# Mutating a minibinder against Brevibacillus YlqD

Target, the YlqD protein from Brevibacillus (possibly a single domain): MLTIYRSVQVKIIMTEAARAVLVDQYQRQIQQQKDEWQRWQFQAKKILADAKKKSAERYSLAQEKIAREERQRQEKLENLQYQLLQAEKLPIGSELDYQTVQSPVNIQVGDVWDEIMAGTEILIKDGRVHEIRQRT

Starting binder, 77 residues: SFPIDPDFPLLSELMALLLEIGIDLEKARQFIQLLQSSPGYSSKKLKNIIRELENASEEEKEEIRKEVEEFVEENSQ

Predicted starting complex, target first:
């Protein structure tokens, strides 16, 4: 007999309470990103001005670095806005991936490997285990 | 994609309990925001509040509802 660990998917069931918390969290992250972007814009202007005083090559390199940073920040903001829209749209009862946990299982010679590794899911509803789902 | 907050199950449980005792959605949302912004916020604090609500009698739930609503009113101005 040998003990191994298998992955168990933990999912959250969308409820009105869960939606309210999730929407609030995405809204706060979006505002945080907007505030960080505004602060960064002041810094970027200073970086460009300083680089321009030094050389055309340094100005061009600074412009490229700032453009990359702007793209990354815009992509992050767009991704958060998309996730907020999905949180607002998903029907009550929708299942959301939350995390994966490890569960021990004992194996022995002759066990059917696919049955041991069959998916197990844990559904959490408002902080409580609502269902433990097993593949058959 | 952004990961769900590790405290999400506790926060959603607290939200559900607040709604169950009759606090409207907006005040419950404001209470949780104020709680998360407070000094000493932790998952232990969340668990303690949840346990208090779970163990409360119907009379205690009414007092807790009033206290939450007063707290939100005092701190939302």
């Amino acid at each position: 007999m040998l003990t191994i660990y298998r992955s168990v998917q933990v999912k959250i069931i969308m409820t009105e309470a869960a939606r309210a918390v999730l929407v609030d969290q995405y809204q706060r992250q979006i505002q945080q990103q907007k505030d960080e972007w505004q602060r960064w814009q002041f810094q970027a202007k200073k970086i460009l001005a300083d680089a321009k005083k030094k050389s055309a090559e340094r100005y061009s390199l600074a412009q490229e670095k700032i453009a990359r940073e702007e793209r990354q920040r815009q992509e992050k903001l767009e991704n958060l806005q998309y996730q907020l829209l999905q949180a607002e749209k998903l029907p009550i009862g929708s299942e959301l991936d939350y995390q994966t946990v490890q569960s021990p299982v004992n194996i022995q010679v002759g066990d059917v490997w696919d049955e041991i590794m069959a998916g197990t899911e844990i559904l959490i509803k408002d902080g409580r285990v609502h269902e433990i789902r097993q593949r058959t | 994609s952004f990961p769900i907050d590790p405290d999400f199950p506790l926060l959603s449980e607290l939200m559900a309990l607040l709604l169950e005792i009759g606090i409207d959605l907006e005040k419950a949302r404001q209470f949780i925001q104020l709680l998360q912004s407070s000094p000493g916020y932790s998952s232990k604090k969340l668990k303690n509040i949840i346990r208090e609500l779970e163990n409360a009698s119907e009379e205690e739930k009414e007092e807790i509802r009033k206290e939450v609503e007063e707290f939100v009113e005092e701190n939302s101005q």

The site combined a helical surface of the target, including A17, A18, V21, L22, D24 and R28, with strand residues I12, Y98 and R128 and loop residue D126. The binder's N-terminal loop and helix 1 covered the nonpolar part, while helices 2 and 3 added polar contacts at the edges.

All structures and effects on binding came from computational prediction, and none was measured. Each design was made from the running best and compared with it.

## 1. D5H and L19A

This pair was predicted to weaken binding. In the binder's loop, H5 rested against target Q25, which D5 had only grazed. In helix 1, the shorter A19 lost leucine's contact with target A17, and binder Q33 also let go of target D24. Lost packing may have been the cause, but neither mutation was tested alone.

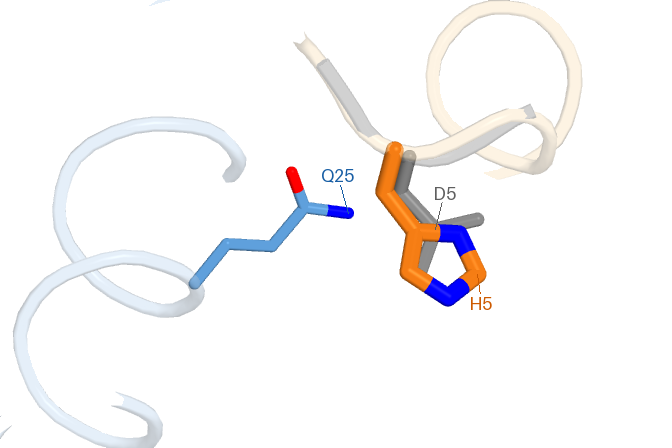
D5H beside target Q25, with the old side chain in gray, the new one in orange and target residues in blue. Each close-up shows one of several predicted models, with close polar atoms joined by dashes; the discussion ignores those that don't recur across predictions.

## 2. P9A

Predicted affinity increased with P9A. In helix 1, alanine kept proline's contact with target Y98 and added a backbone hydrogen bond to it, while binder F8 also reached Y98. Unlike proline, alanine has a backbone NH to donate, which may explain the gain. This became the running best.

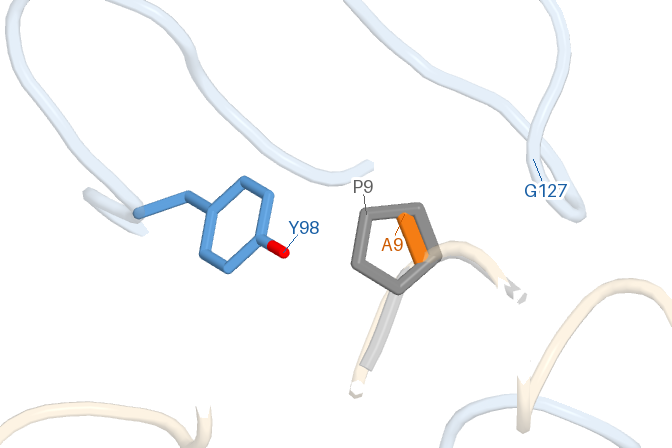
P9A with target Y98 and G127.

## 3. P6K and E13K

Together these were predicted to be neutral, and neither was kept. The binder's loop retained its hydrogen bond from position 6 to target Y98, as a backbone interaction can. In helix 1, K13 lay against target D126 and G127 as E13 had, but brought a positive charge near R128. Binder F2 also shifted from target L80 toward L22, Q83 and Q86.

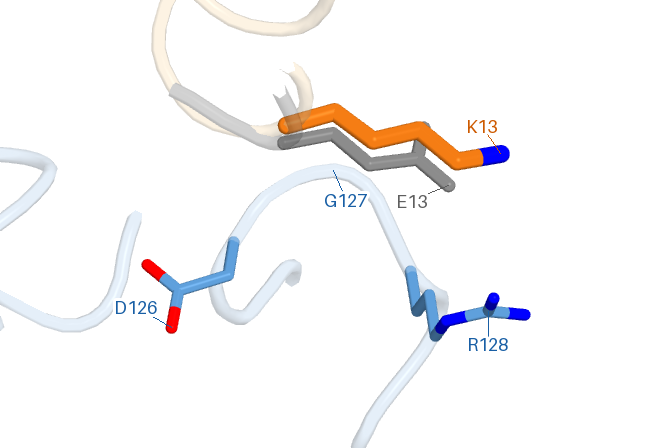
E13K with target D126, G127 and R128.

## 4. F2I

F2I left predicted affinity about the same and was set aside. The binder's loop residue F2 had touched target Y26, Q29, K76 and L80, whereas isoleucine reached only L80. The ring's other contacts apparently contributed little in this arrangement.

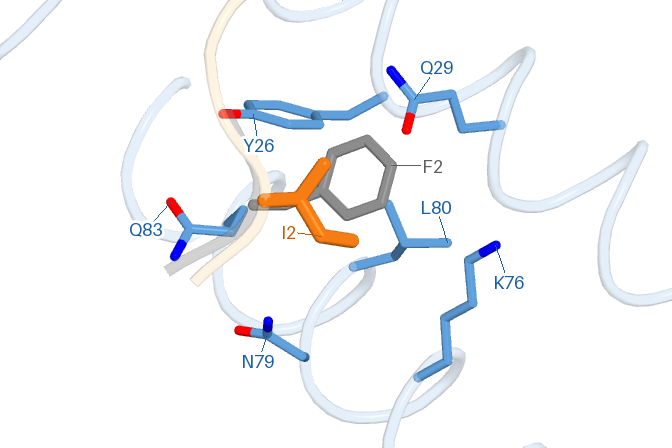
F2I among target Y26, Q29, K76, N79, L80 and Q83.

## 5. P3N

P3N was predicted to strengthen binding greatly. Proline had made no lasting target contact from this loop position, but asparagine formed a backbone hydrogen bond to target Y26. Binder S1 gained another to target Q83, and binder F2 left target L80 and gained L22 and Q86. Removing proline's constraint plausibly let the whole N-terminus settle against the target. The running best now carried P3N and P9A.

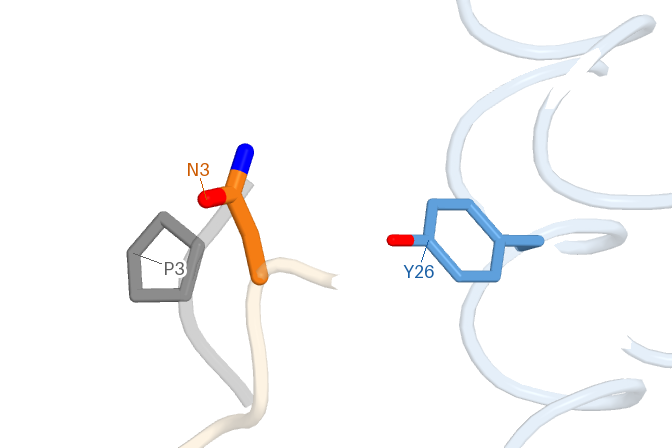
P3N next to target Y26.

## 6. Q33N

This helix 2 mutation was predicted to be neutral and was not kept. The shorter amide preserved the hydrogen bond to target D24 but lost the packing against it. The salt bridge from binder R29 to D24 and the hydrogen bond from binder D5 to target Q25 also disappeared, suggesting that neither was essential.

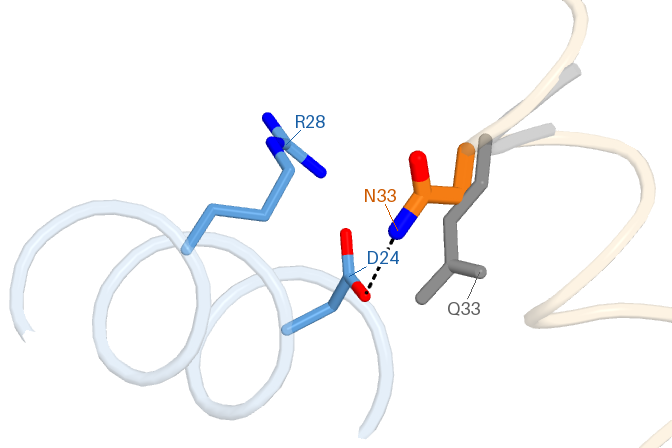
Q33N with target D24 and R28.

## 7. Q36L

Q36L was expected to leave affinity essentially unchanged, so the running best stood. Glutamine in helix 2 had hydrogen-bonded to target R28, which nonpolar leucine merely brushed. Binder Q33 lost hold of target D24 as binder R29 settled against it. Such polar bonds may be worth little because water competes for them.

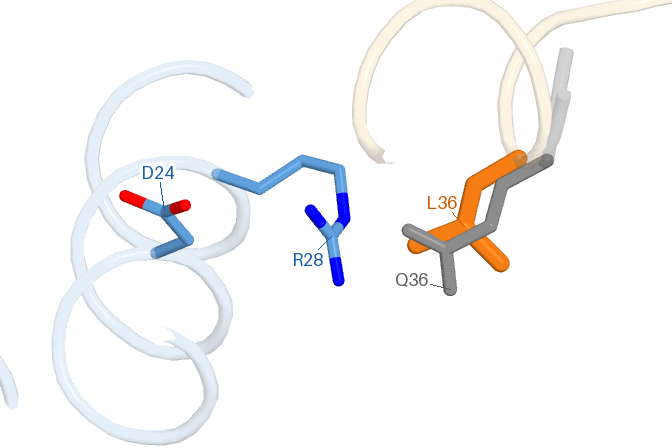
Q36L with target D24 and R28.

## 8. F8I

Predicted affinity decreased sharply with F8I. From helix 1, phenylalanine had spanned target I12, A18, V21, L22 and Y98. Isoleucine lost A18, binder A9 lost its backbone bond to Y98, and binder I4 replaced F2 against L22. A smaller, branched side chain probably filled this hydrophobic patch less well and unsettled its neighbors.

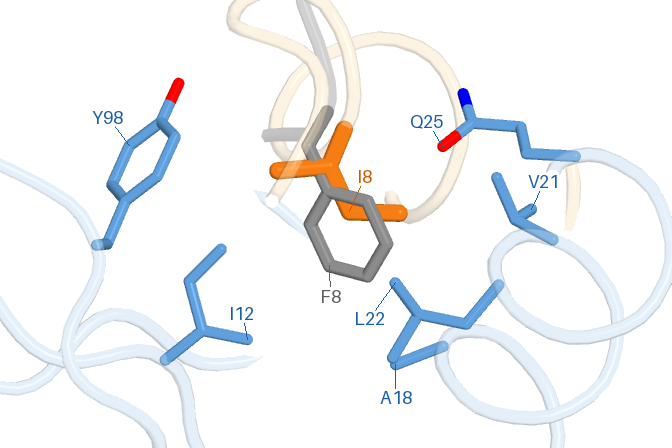
F8I among target I12, A18, V21, L22, Q25 and Y98.

## 9. Q33Y

Q33Y made no appreciable difference to predicted binding and was dropped. Tyrosine gave up glutamine's hydrogen bond and packing with target D24 and lay against target R28 instead. Aromatic rings often pair well with arginine, but this exchange on helix 2 brought no net benefit.

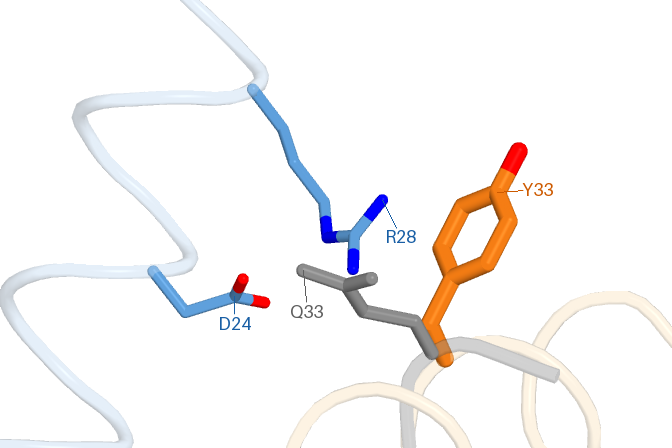
Q33Y with target D24 and R28.

## 10. E13R

This charge reversal was predicted to be neutral and was not adopted. Arginine kept the contacts with target D126 and G127 and also touched R128, despite their like charges. With an acidic and a basic target residue both nearby, attraction and repulsion may have roughly canceled, as they may have for lysine.

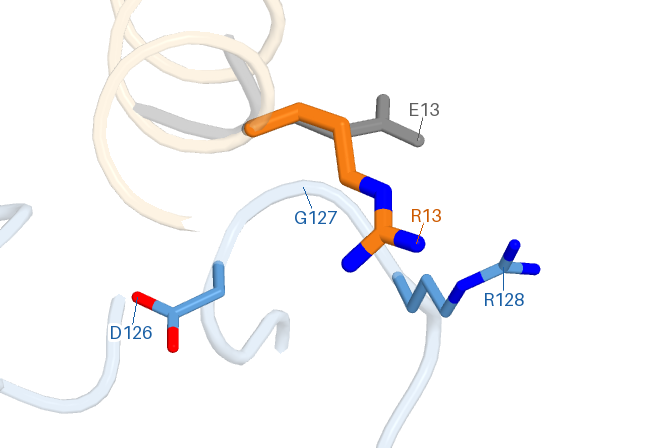
E13R with target D126, G127 and R128.

## 11. F8Q and L11W

This design was a far poorer predicted binder. Binder F8 had covered the hydrophobic patch, with L11 beside it on target V21. The variant could not be placed reliably, so its contacts were unknown. A polar amide at position 8 seemed a likely liability, though the bulky tryptophan could also have interfered.

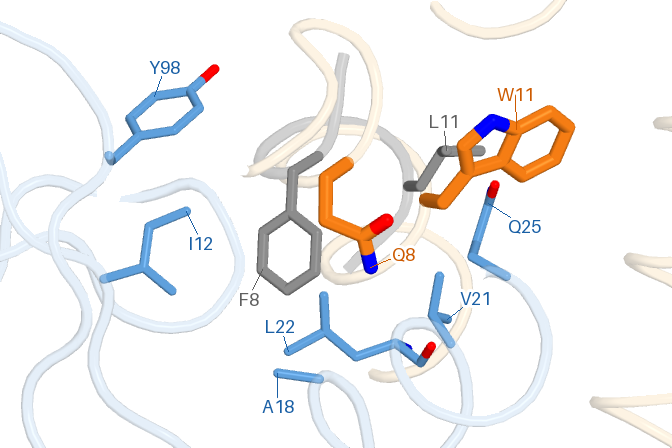
F8Q and L11W with target I12, A18, V21, L22, Q25 and Y98.

## 12. A16S

Predicted affinity held steady with A16S, which was not retained. Serine in helix 1 kept alanine's contact with target D126 and added a hydrogen bond to it, while binder Q33 lost its bond to target D24. The new bond may only have repaid the cost of stripping water from the polar groups.

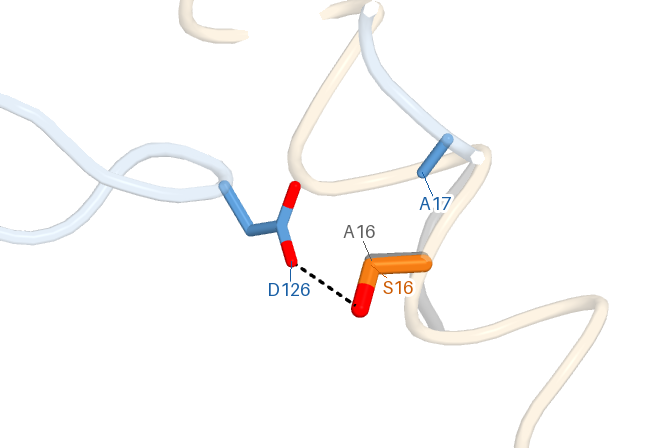
A16S with target A17 and D126.

## 13. L25Y

L25Y was predicted to be neutral, leaving the running best in place. Leucine in the binder's helix 2 had scarcely reached target A20, whereas tyrosine lay against both E16 and A20. Binder L19 lost target A17 and binder R29 lost its salt bridge, possibly offsetting the added surface.

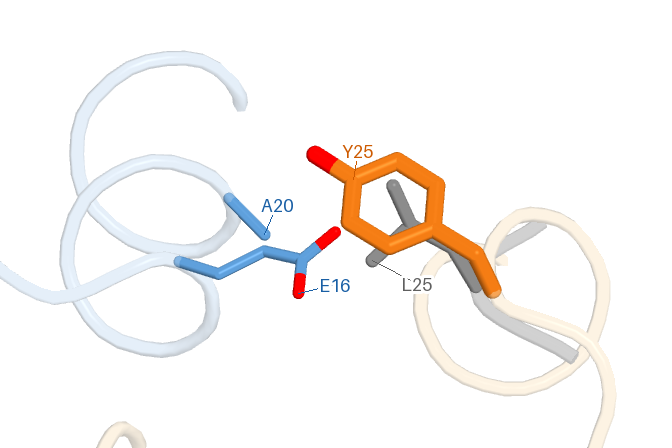
L25Y with target E16 and A20.

## 14. D7P

D7P was expected to reduce affinity. Aspartate, just before helix 1, had made only glancing contact with target Q25 and Y98, and proline still skimmed Y98. However, binder P6 lost its backbone bond to Y98, and binder D5 came away from Q25. Proline probably distorted the loop, so the damage appeared at neighboring residues.

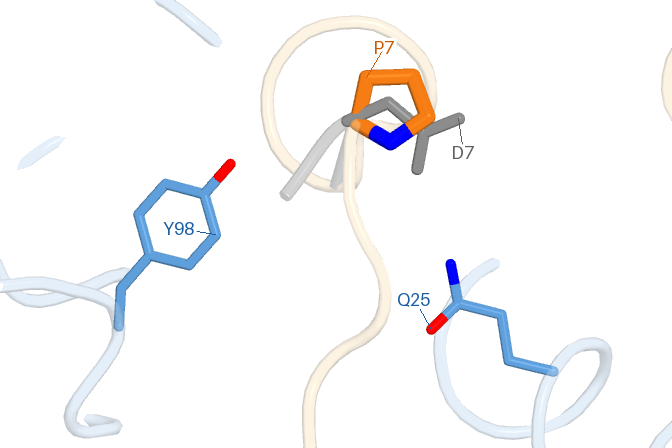
D7P with target Q25 and Y98.

## 15. Q36N

Q36N had little effect on predicted affinity and was not carried forward. Asparagine still touched target R28 but lacked glutamine's hydrogen bond. As with leucine, the result suggested that this bond was dispensable.

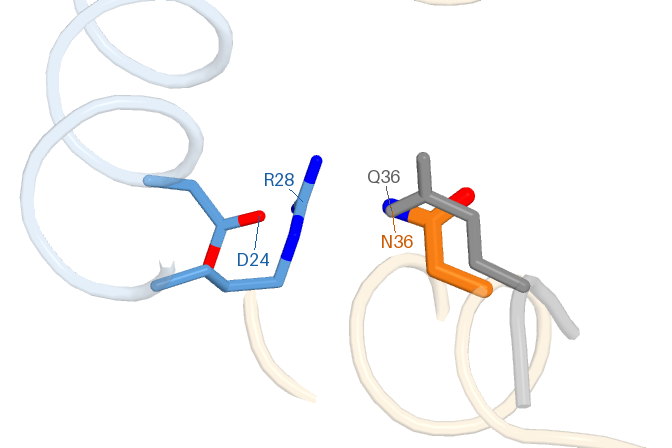
Q36N with target D24 and R28.

## 16. F2I

On the background containing P3N, F2I was predicted to be deleterious. Binder F2 now nestled among target L22, Y26, Q83, Q86, A87, L90 and L96. Isoleucine kept only L22, Y26 and Q86, and binder S1 lost its backbone bond to Q83. The same mutation had been neutral in design 4, so the ring apparently mattered once the loop had seated it in this pocket.

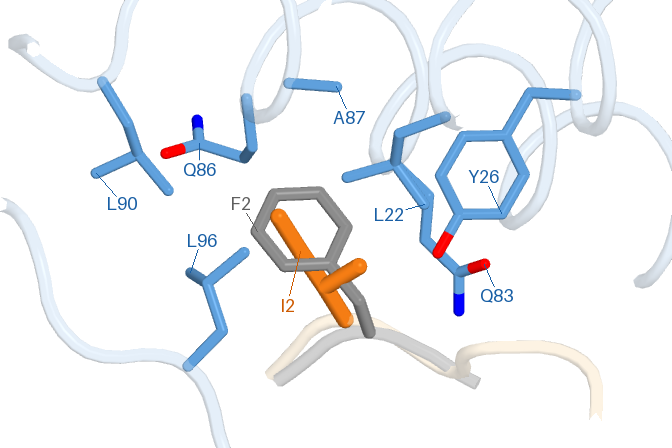
F2I among target L22, Y26, Q83, Q86, A87, L90 and L96.

## 17. F8R and L11I

This pair was predicted to weaken binding severely. No dependable binding geometry emerged to compare with F8 on the hydrophobic patch and L11 on target V21. Burying arginine's charge there would be costly, which fitted the other losses on replacing F8, although the role of L11I was not isolated.

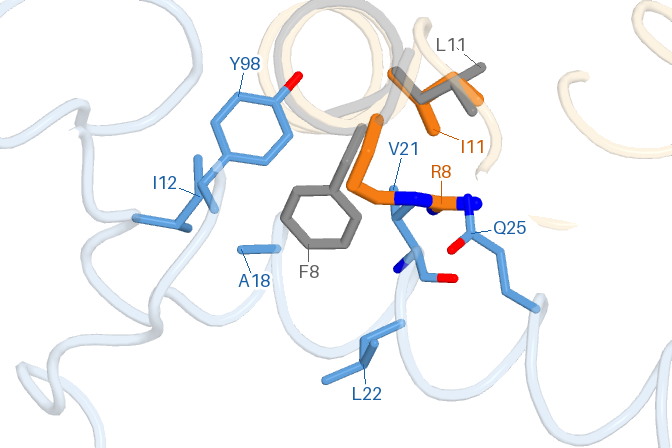
F8R and L11I laid onto the earlier design's pose, with target I12, A18, V21, L22, Q25 and Y98.

## 18. S12V and E13H

These helix 1 mutations were expected to enhance affinity. Serine had touched only target A18, whereas valine covered A17, A18 and V21. Histidine kept glutamate's contacts with target D126 and G127, and binder F8 traded target Y98 for L96. Better nonpolar packing by valine was a plausible explanation, but the pair was never separated. Both were kept.

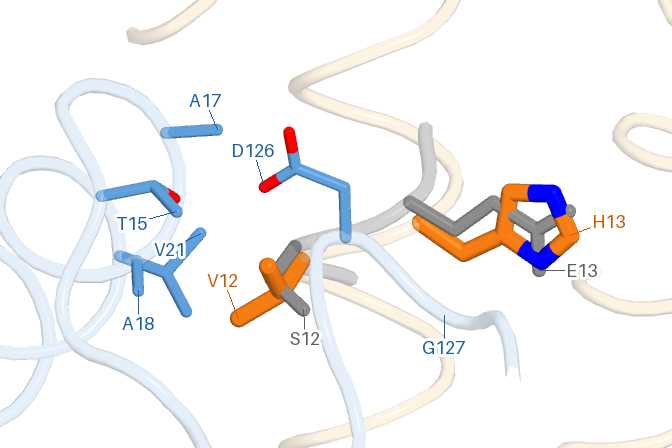
S12V and E13H with target T15, A17, A18, V21, D126 and G127.

## What the predictions favor

Design 18, carrying P3N, P9A, S12V and E13H, was the best overall and a far better predicted binder than the start, with a confidently modelled interface.

Final binder: SFNIDPDFALLVHLMALLLEIGIDLEKARQFIQLLQSSPGYSSKKLKNIIRELENASEEEKEEIRKEVEEFVEENSQ

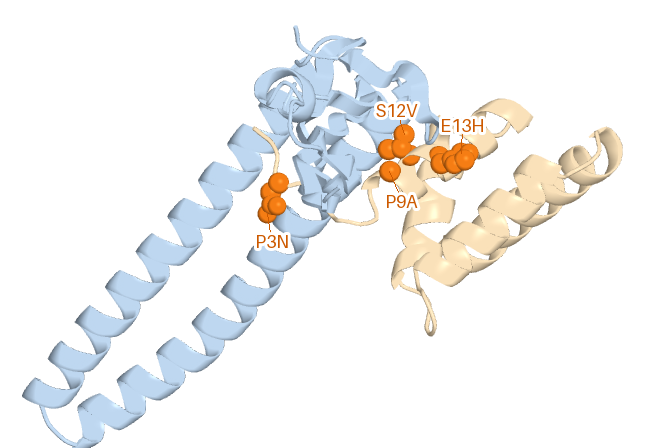
The final complex, with the target in pale blue, the binder in pale orange and side chains that differ from the start as orange spheres.

The predictions favored an aromatic ring at binder position 8, against target I12, A18, V21 and L22, and another at position 2 once it sat among target L22, Y26, A87 and L96. Nonpolar binder residues L11, V12, M15 and L19 extended that surface over target A17 and V21, though their individual contributions were not established.

They also favored backbone hydrogen bonds from the binder's N-terminal segment to target Y26, Q83 and Y98, with asparagine at binder position 3 and alanine at 9. Binder positions 13, 16, 25, 33 and 36 tolerated varied side chains, and single changes there brought no predicted gain. The changes to avoid were proline at 3, 7 or 9, shrinking either seated phenylalanine and, probably, putting a polar or charged side chain at position 8.